Recognition of an archaeal HxlR-type protein by a nanobody

The starting design was a nanobody modelled against an HxlR-type helix-turn-helix protein from a Candidatus Aenigmatarchaeota archaeon. All structures and outcomes here were computed, and none was measured.

Target: MRSESSKLISKMARIFGNETSLKIILSLENGKKYSFNDLKKICNACSPSVNYSLIVLLKNGVVKRIEVSGKTKRVYYELTDYGKECLKIIKKFFSIHKIR

Starting nanobody: DVQLVESGGGLVQAGGSLGLSCAASGTTSDDAIMGWYRQAPGKQREMVATSGSNGGTDYADSAKGRFTISRDNAKNTVYLQMNSLKPEDTAVYYCNYDYIDDDGNFYDYWGQGTQVTVSS

The two are predicted to dock like this:
Amino acid sequence: MRSESSKLISKMARIFGNETSLKIILSLENGKKYSFNDLKKICNACSPSVNYSLIVLLKNGVVKRIEVSGKTKRVYYELTDYGKECLKIIKKFFSIHKIR
Amino acid sequence: DVQLVESGGGLVQAGGSLGLSCAASGTTSDDAIMGWYRQAPGKQREMVATSGSNGGTDYADSAKGRFTISRDNAKNTVYLQMNSLKPEDTAVYYCNYDYIDDDGNFYDYWGQGTQVTVSS
Repeated sequence: MRSESSKLISKMARIFGNETSLKIILSLENGKKYSFNDLKKICNACSPSVNYSLIVLLKNGVVKRIEVSGKTKRVYYELTDYGKECLKIIKKFFSIHKIR
Repeated sequence: DVQLVESGGGLVQAGGSLGLSCAASGTTSDDAIMGWYRQAPGKQREMVATSGSNGGTDYADSAKGRFTISRDNAKNTVYLQMNSLKPEDTAVYYCNYDYIDDDGNFYDYWGQGTQVTVSS
């Protein structure tokens, strides 16, 4: 297997290979923005943790951090353009299995 | 704030071994993901190995079977044992410390880097 393909397979496994990462990606569909605490509520008792999976998604360019200035600084997370492509892959898999 | 100090780099012959360490100090957390990245001249920085808060480890394909990451949470230190070194492993190796605090802030700290040179 070529080195380039092996690197892409590994990246694919990091992004798609755990349940919590998939749930985070799905939760951020349609331009949704969530705080870290919102994501923890969406995926309570997830394994691996939302902390771990969110960091993996950040490091792989799937999600990005948004800081909104104001009276209090607020931090939210949303899909990058690359992350939106990852979501399309998940949705395609769902469509194969007749899930919306 | 977190400061990272790498050590253990140097010059080694192909087939040799080298151990890297990275000590984190300051406002540290056991929940942090610590890891090693490397950058060869003219190339992008790439992940080598990570040690996560979930106790799991992850390796780049180029490192599997040759490199071992380990972590001592009591010392806030991560280690990379590199065996069967190849000239292709020549790079600056950077320690990385990733953490999300209780308020949801993402912190991404990097060390200064340590040079590893593998001669043929």

Residues are numbered sequentially along each chain, not by an antibody scheme. The nanobody's I33, in CDR1, lay against target Y52 and I55. In CDR3, I100 and F106 together covered target F36, L54, I55 and L58, the G104 backbone hydrogen-bonded to target Y77, and N96, D98 and D108 surrounded target K59. Framework E46 and D61 and CDR2's D58 engaged target K7, S6 and R14, respectively.

Each step changed the template, the best nanobody so far, which stayed as it was unless a replacement is noted.

Step 1. D58Q/Y59E/G104Y seemed, in the prediction, to diminish affinity greatly. No reliable pose emerged. The changes removed the CDR2 charge paired with target R14, made its neighbour acidic and put a ring on the glycine bonded to target Y77. Their effects could not be separated.

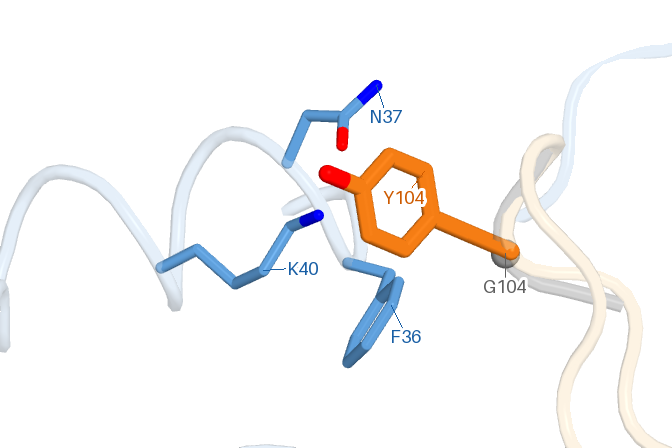
G104Y laid onto the earlier pose near target F36, N37 and K40, with the old side chain gray, the new one orange and the target blue. Here and below, any dashes link polar atoms that lie close in one sampled model; only those that persist from model to model count as bonds in the text.

Step 2. Following I33L, the complex was predicted to be less stable. Isoleucine had rested on target Y52 and I55. Leucine differs only in branching, yet its placement was uncertain, leaving the loss unexplained.

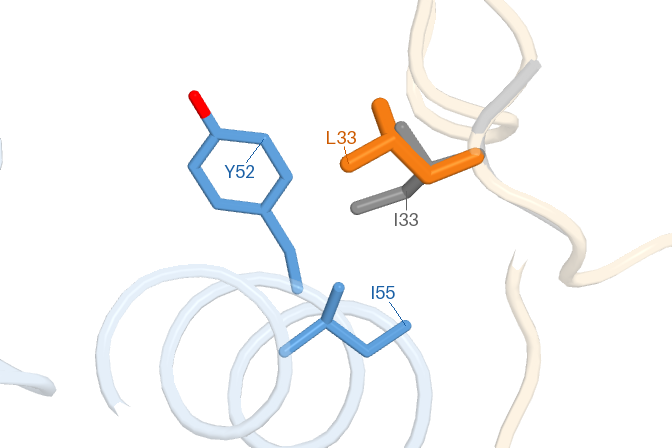
I33L beside target Y52 and I55.

Step 3. With G56V, predicted binding came out stronger than for the template. This CDR2 glycine had made no lasting contact, whereas valine reached target Y52, probably burying part of its ring. The variant became the template.

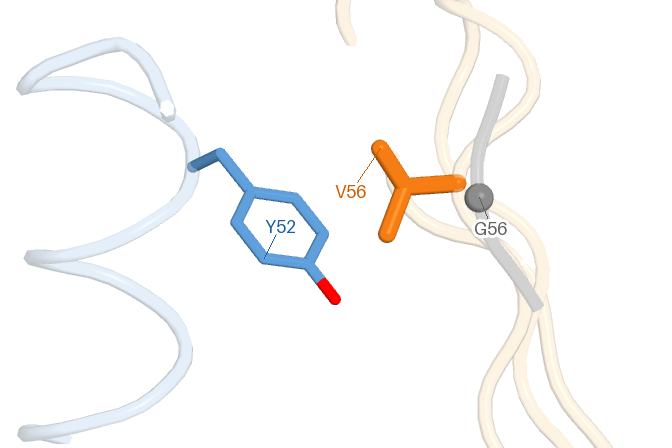
G56V beside target Y52.

Step 4. Y99A appeared to diminish computed affinity. Tyrosine and alanine alike only grazed target I55 from CDR3, so the contacts offered no explanation.

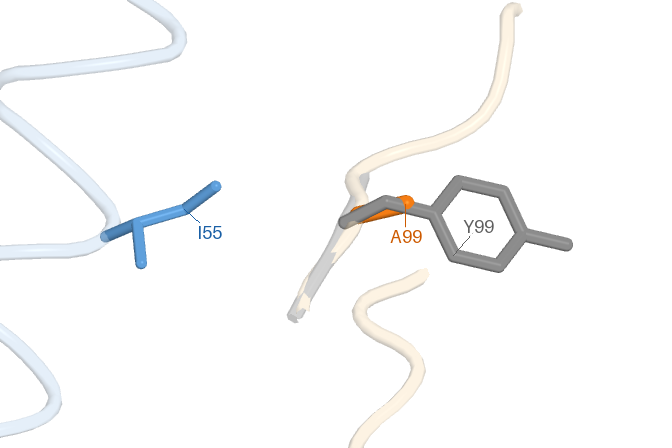
Y99A near target I55.

Step 5. Following G104Y alone, the modelled complex was far less stable. Glycine had offered its backbone to target Y77, while the tyrosine variant found no dependable pose. A bulky ring may have been hard to accommodate in this part of CDR3.

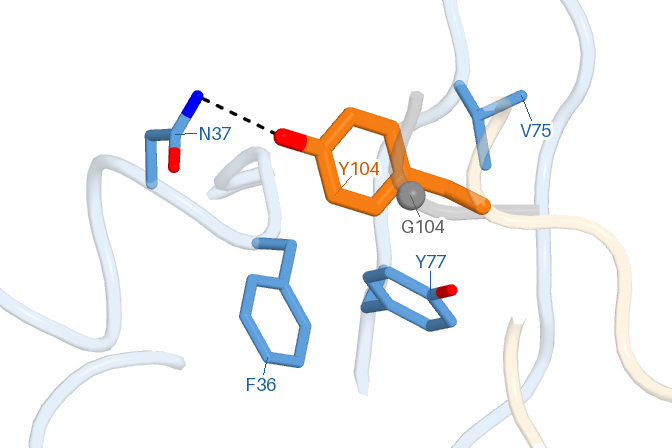
G104Y among target F36, N37, V75 and Y77.

Step 6. With I33K/G52L/G104S, predicted binding came out much weaker, and the pose was unresolved. A charge replaced the hydrophobic contact with target Y52 and I55, a CDR2 glycine skirting that tyrosine grew, and the glycine at target Y77 gained a side chain. Any could have contributed.

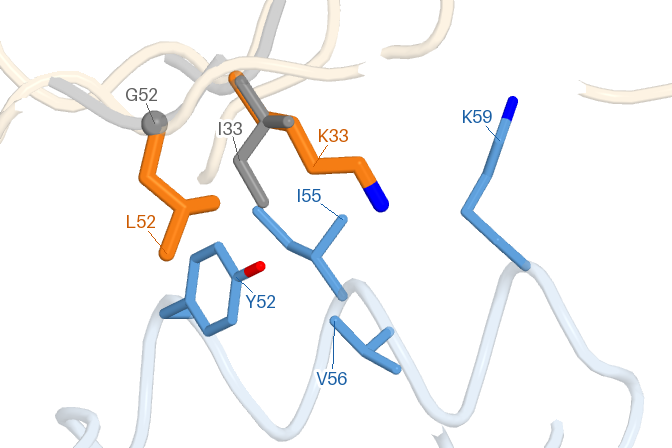
I33K/G52L laid onto the earlier pose near target Y52, I55, V56 and K59.

Step 7. D31S/I33F/I100M seemed to diminish computed affinity sharply, leaving no trustworthy pose. D31 had only brushed target N51, but both isoleucines had lain on the hydrophobic face around target I55. Reshaping them together may have spoiled the fit.

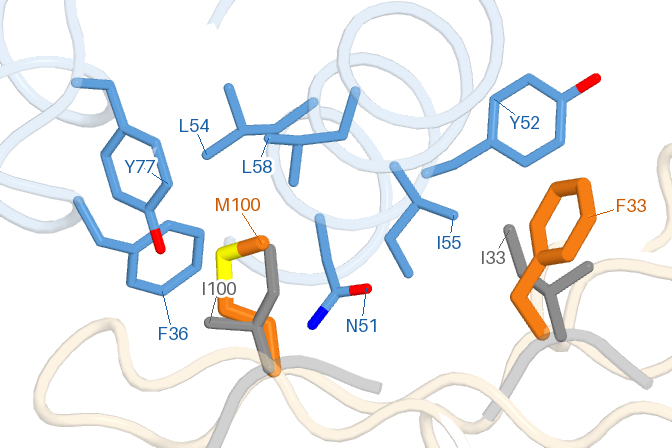
I100M and I33F with target F36, N51, Y52, L54, I55, L58 and Y77.

Step 8. Following I33L/D98A/N105D, the predicted complex was more stable. L33 kept the contacts with target Y52 and I55, while A98 gave up the salt bridge to target K59. In CDR3, N105 had hydrogen-bonded to target R65; D105 formed salt bridges with target R65 and K73 and touched V75. Binder F106 also settled against target Y77. An acid plausibly suited this basic patch, although no change was isolated. All three entered the template.

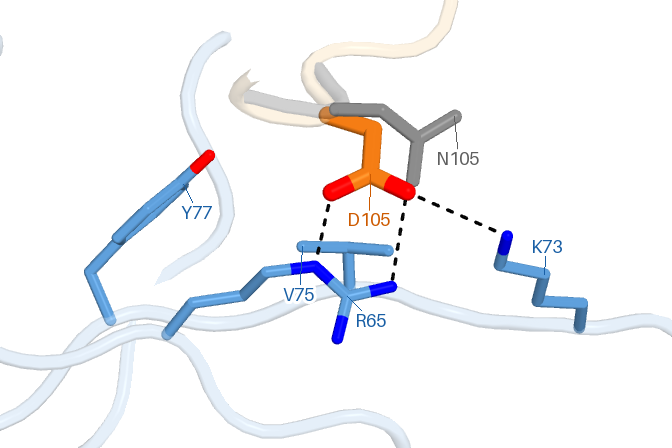
N105D with target R65, K73, V75 and Y77.

Step 9. With I100Q, computed binding came out far weaker. Isoleucine had nestled among target F36, N51, L54 and I55, and the glutamine variant could not be placed reliably. A polar amide probably suited this largely nonpolar site poorly.

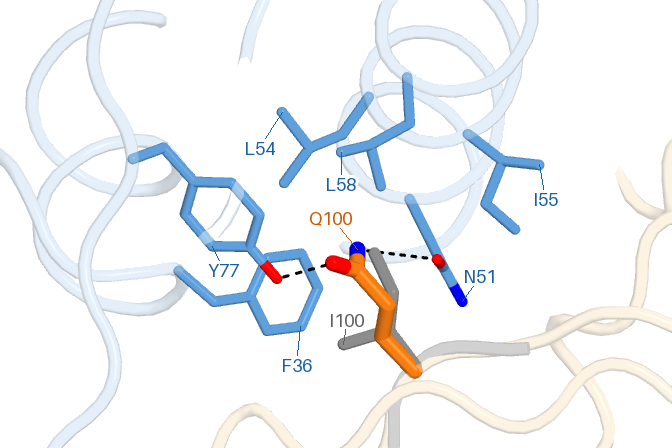
I100Q among target F36, N51, L54, I55, L58 and Y77.

Step 10. V56R seemed to leave predicted affinity about intact. Arginine lay against target Y52 as valine had, suggesting that its aliphatic stem served equally well. Valine was retained.

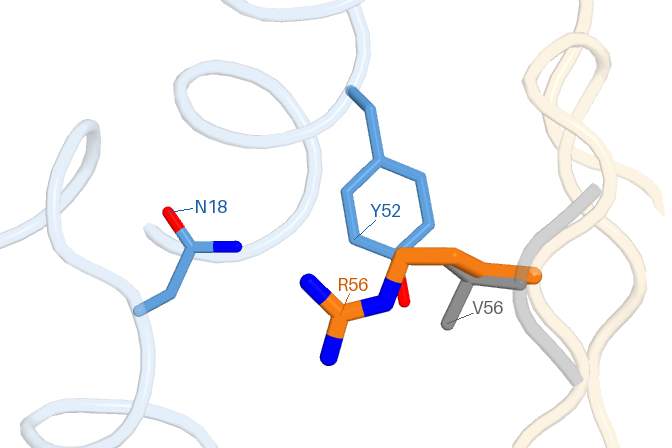
V56R near target N18 and Y52.

Step 11. Following V56Y/N96Q/D105E, the modelled complex was less stable. Y56 added contact with target N18, and binder D31 reached target S47 and P48, but Q96 lost the hydrogen bond to target K59. The longer E105 kept its salt bridges, yet left target V75 and approached the like charge of target E67. Binder F106 and M47 also parted from target Y77 and R14, respectively. These drawbacks apparently outweighed the gains.

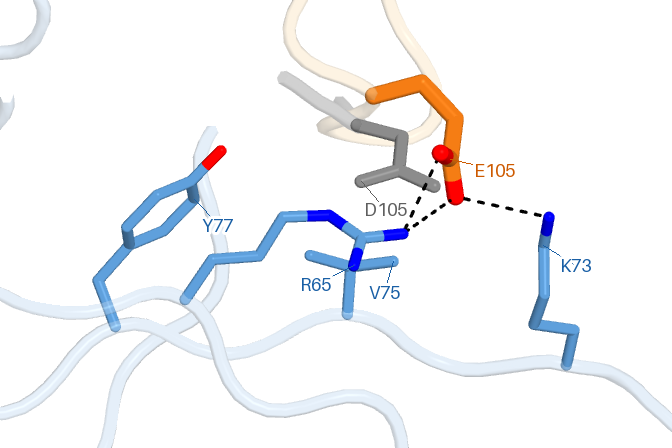
D105E with target R65, K73, V75 and Y77.

Step 12. With Y99A, predicted binding came out stronger than for the template. Position 99 still scarcely met target I55, but the backbone of binder D31 gained a hydrogen bond to target N51. The reversal from step 4 suggested an indirect effect that depended on the surrounding sequence. The change joined the template.

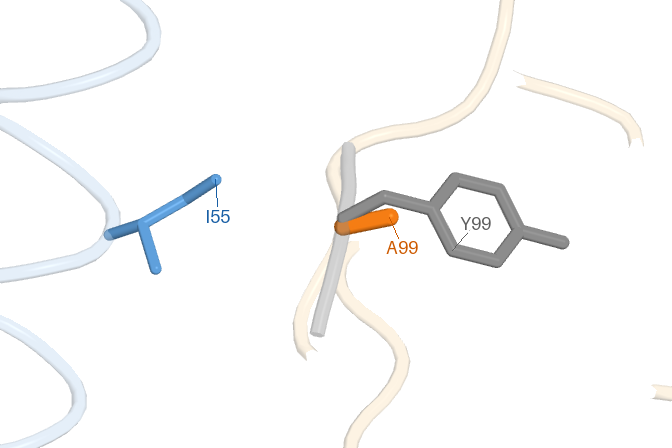
Y99A near target I55.

Step 13. G104S appeared to diminish computed affinity. Serine preserved the backbone bond to target Y77 and touched target F36, but binder N54 lost contact with target Y52. Even a small side chain may have shifted the fit.

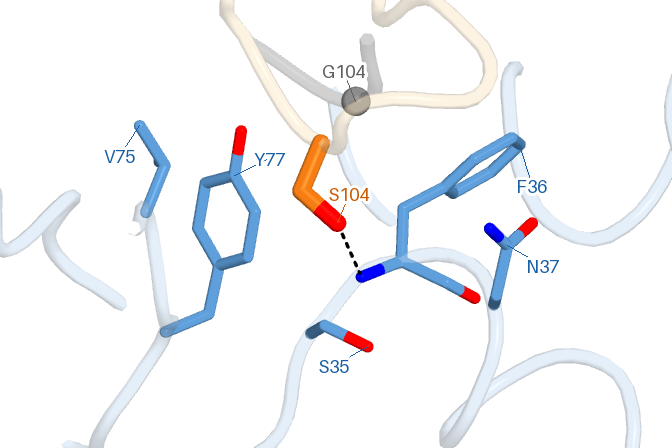
G104S among target S35, F36, N37, V75 and Y77.

Step 14. Following D58G/G104I/F106L, the predicted complex was much less stable, with no credible pose. The changes deleted the salt bridge to target R14, enlarged the CDR3 glycine and removed the ring spanning target I55, L58 and Y77. No single cause could be assigned.

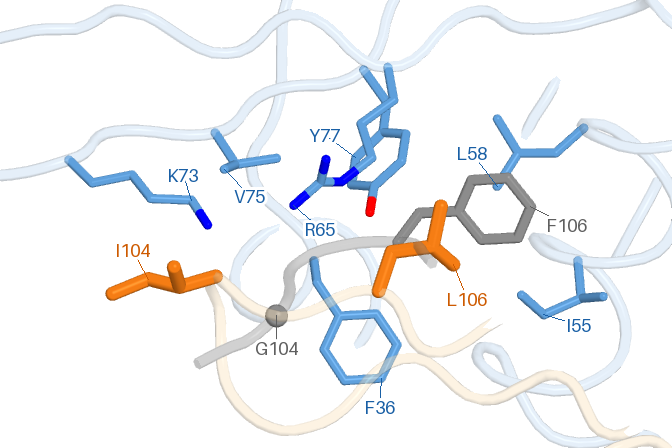
F106L and G104I with target F36, I55, L58, R65, K73, V75 and Y77.

Step 15. With V56R/A98T/F106Y, modelled binding came out far weaker. R56 stayed on target Y52, and T98 gained a hydrogen bond to target K59. Y106, however, left target I55 and Y77, touching L58 and R65 instead, and binder D105 lost target V75. Since V56R alone had been neutral, suspicion fell on the other changes, perhaps especially the ring's added hydroxyl.

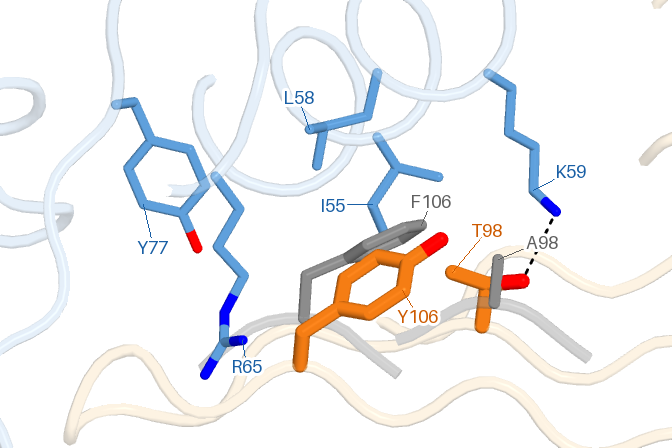
F106Y and A98T with target I55, L58, K59, R65 and Y77.

Step 16. I100R/D105T/D108N seemed to diminish predicted affinity greatly. R100 kept the nonpolar contacts and hydrogen-bonded to target N51 and Y77, but brought charge into a hydrophobic site. T105 and N108 forfeited the salt bridges to target R65, K73 and K59, and binder F106 slipped off target I55. New polar contacts from binder Y37 and D103 apparently did not compensate.

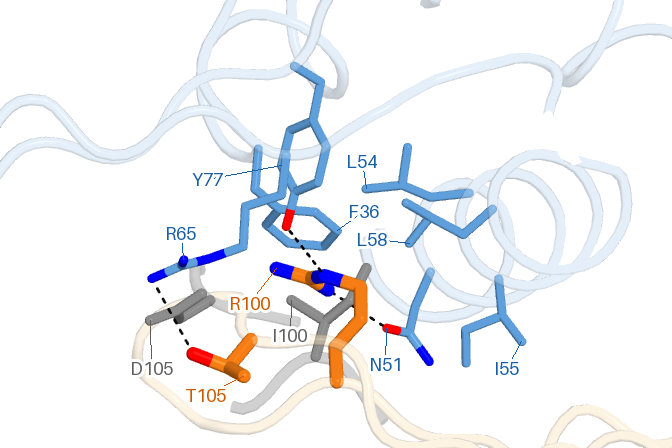
I100R and D105T with target F36, N51, L54, I55, L58, R65 and Y77.

Step 17. Following N96E, the computed complex was less stable. A hydrogen bond to target K59 became a salt bridge, but binder D108 no longer packed against that lysine, and binder D31 lost its bond to target N51. The added acid may have competed with D108.

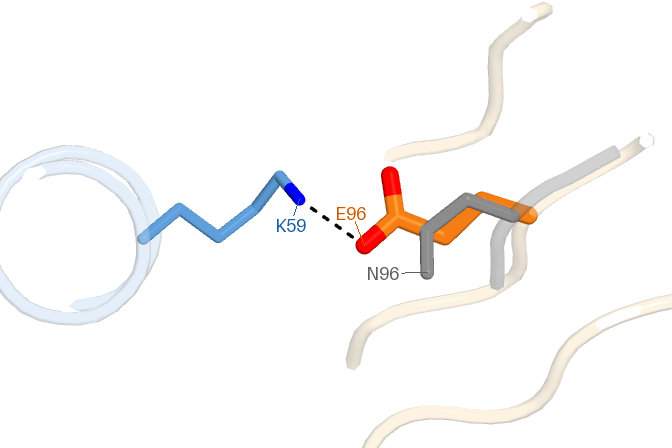
N96E beside target K59.

Step 18. With F106S, predicted binding came out weaker. Serine kept the backbone bond to target Y77 and added a side-chain bond, but abandoned target I55 and L58. Binder D31 also lost its bond to target N51. Polar bonding seemed a poor substitute for the ring's hydrophobic cover.

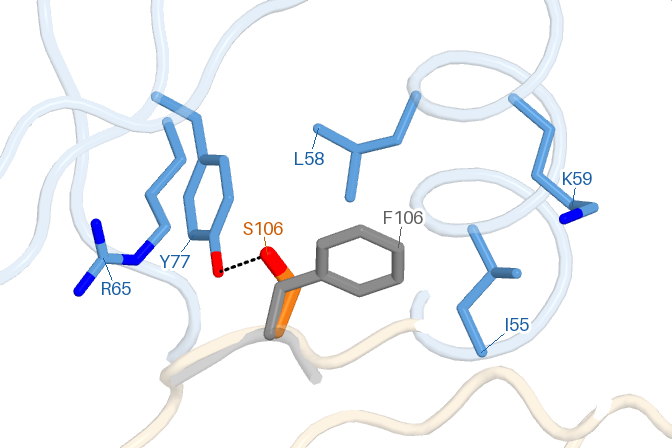
F106S with target I55, L58, K59, R65 and Y77.

Step 19. G104Y appeared to diminish computed affinity on this template too. Tyrosine lay against target F36 and V75, and its backbone bonded to target R65 instead of Y77. Binder I100 lost target F36, and binder D58 lost its salt bridge to target R14. The ring seemed to displace existing contacts.

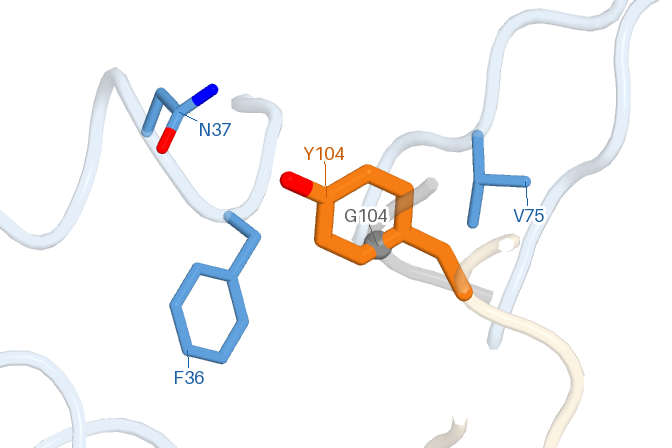
G104Y near target F36, N37 and V75.

The best design was that of step 12, carrying I33L/G56V/D98A/Y99A/N105D. It had a confidently modelled interface and was predicted to bind far better than the start.

Final nanobody: DVQLVESGGGLVQAGGSLGLSCAASGTTSDDALMGWYRQAPGKQREMVATSGSNGVTDYADSAKGRFTISRDNAKNTVYLQMNSLKPEDTAVYYCNYAAIDDDGDFYDYWGQGTQVTVSS

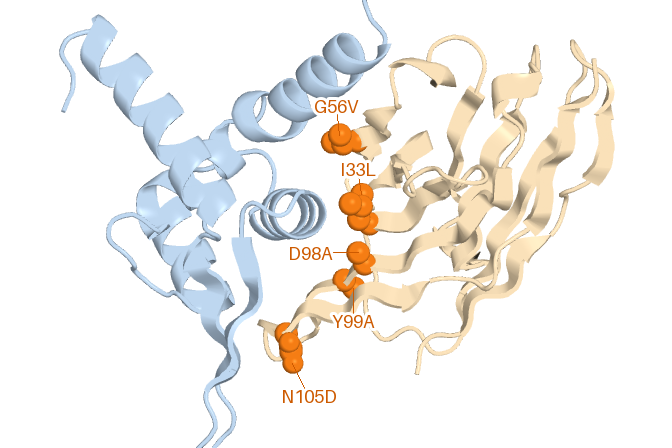
The final complex, with the target pale blue, the binder pale orange and side chains differing from the start as orange spheres.

The predictions favored hydrophobic cover of the target's helical face: I100 on F36, L54 and I55, F106 on I55, L58 and Y77, and an aliphatic residue at 33 on Y52 and I55. At binder position 56, valine or arginine served against target Y52. Glycine was preferred at 104, its backbone bonded to target Y77, while alanine at 99 helped only in the later template.

Around this core, the favored design set acids against the target's basic residues: D105 at R65 and K73, D108 at K59, D58 at R14 and E46 at K7, although none was tested alone. Neutral N96 and small A98 sufficed beside target K59. The predictions argued against polar replacements at 100 or 106, any of the side chains tried at 104, an acid at 96, and new contacts gained at the expense of established ones.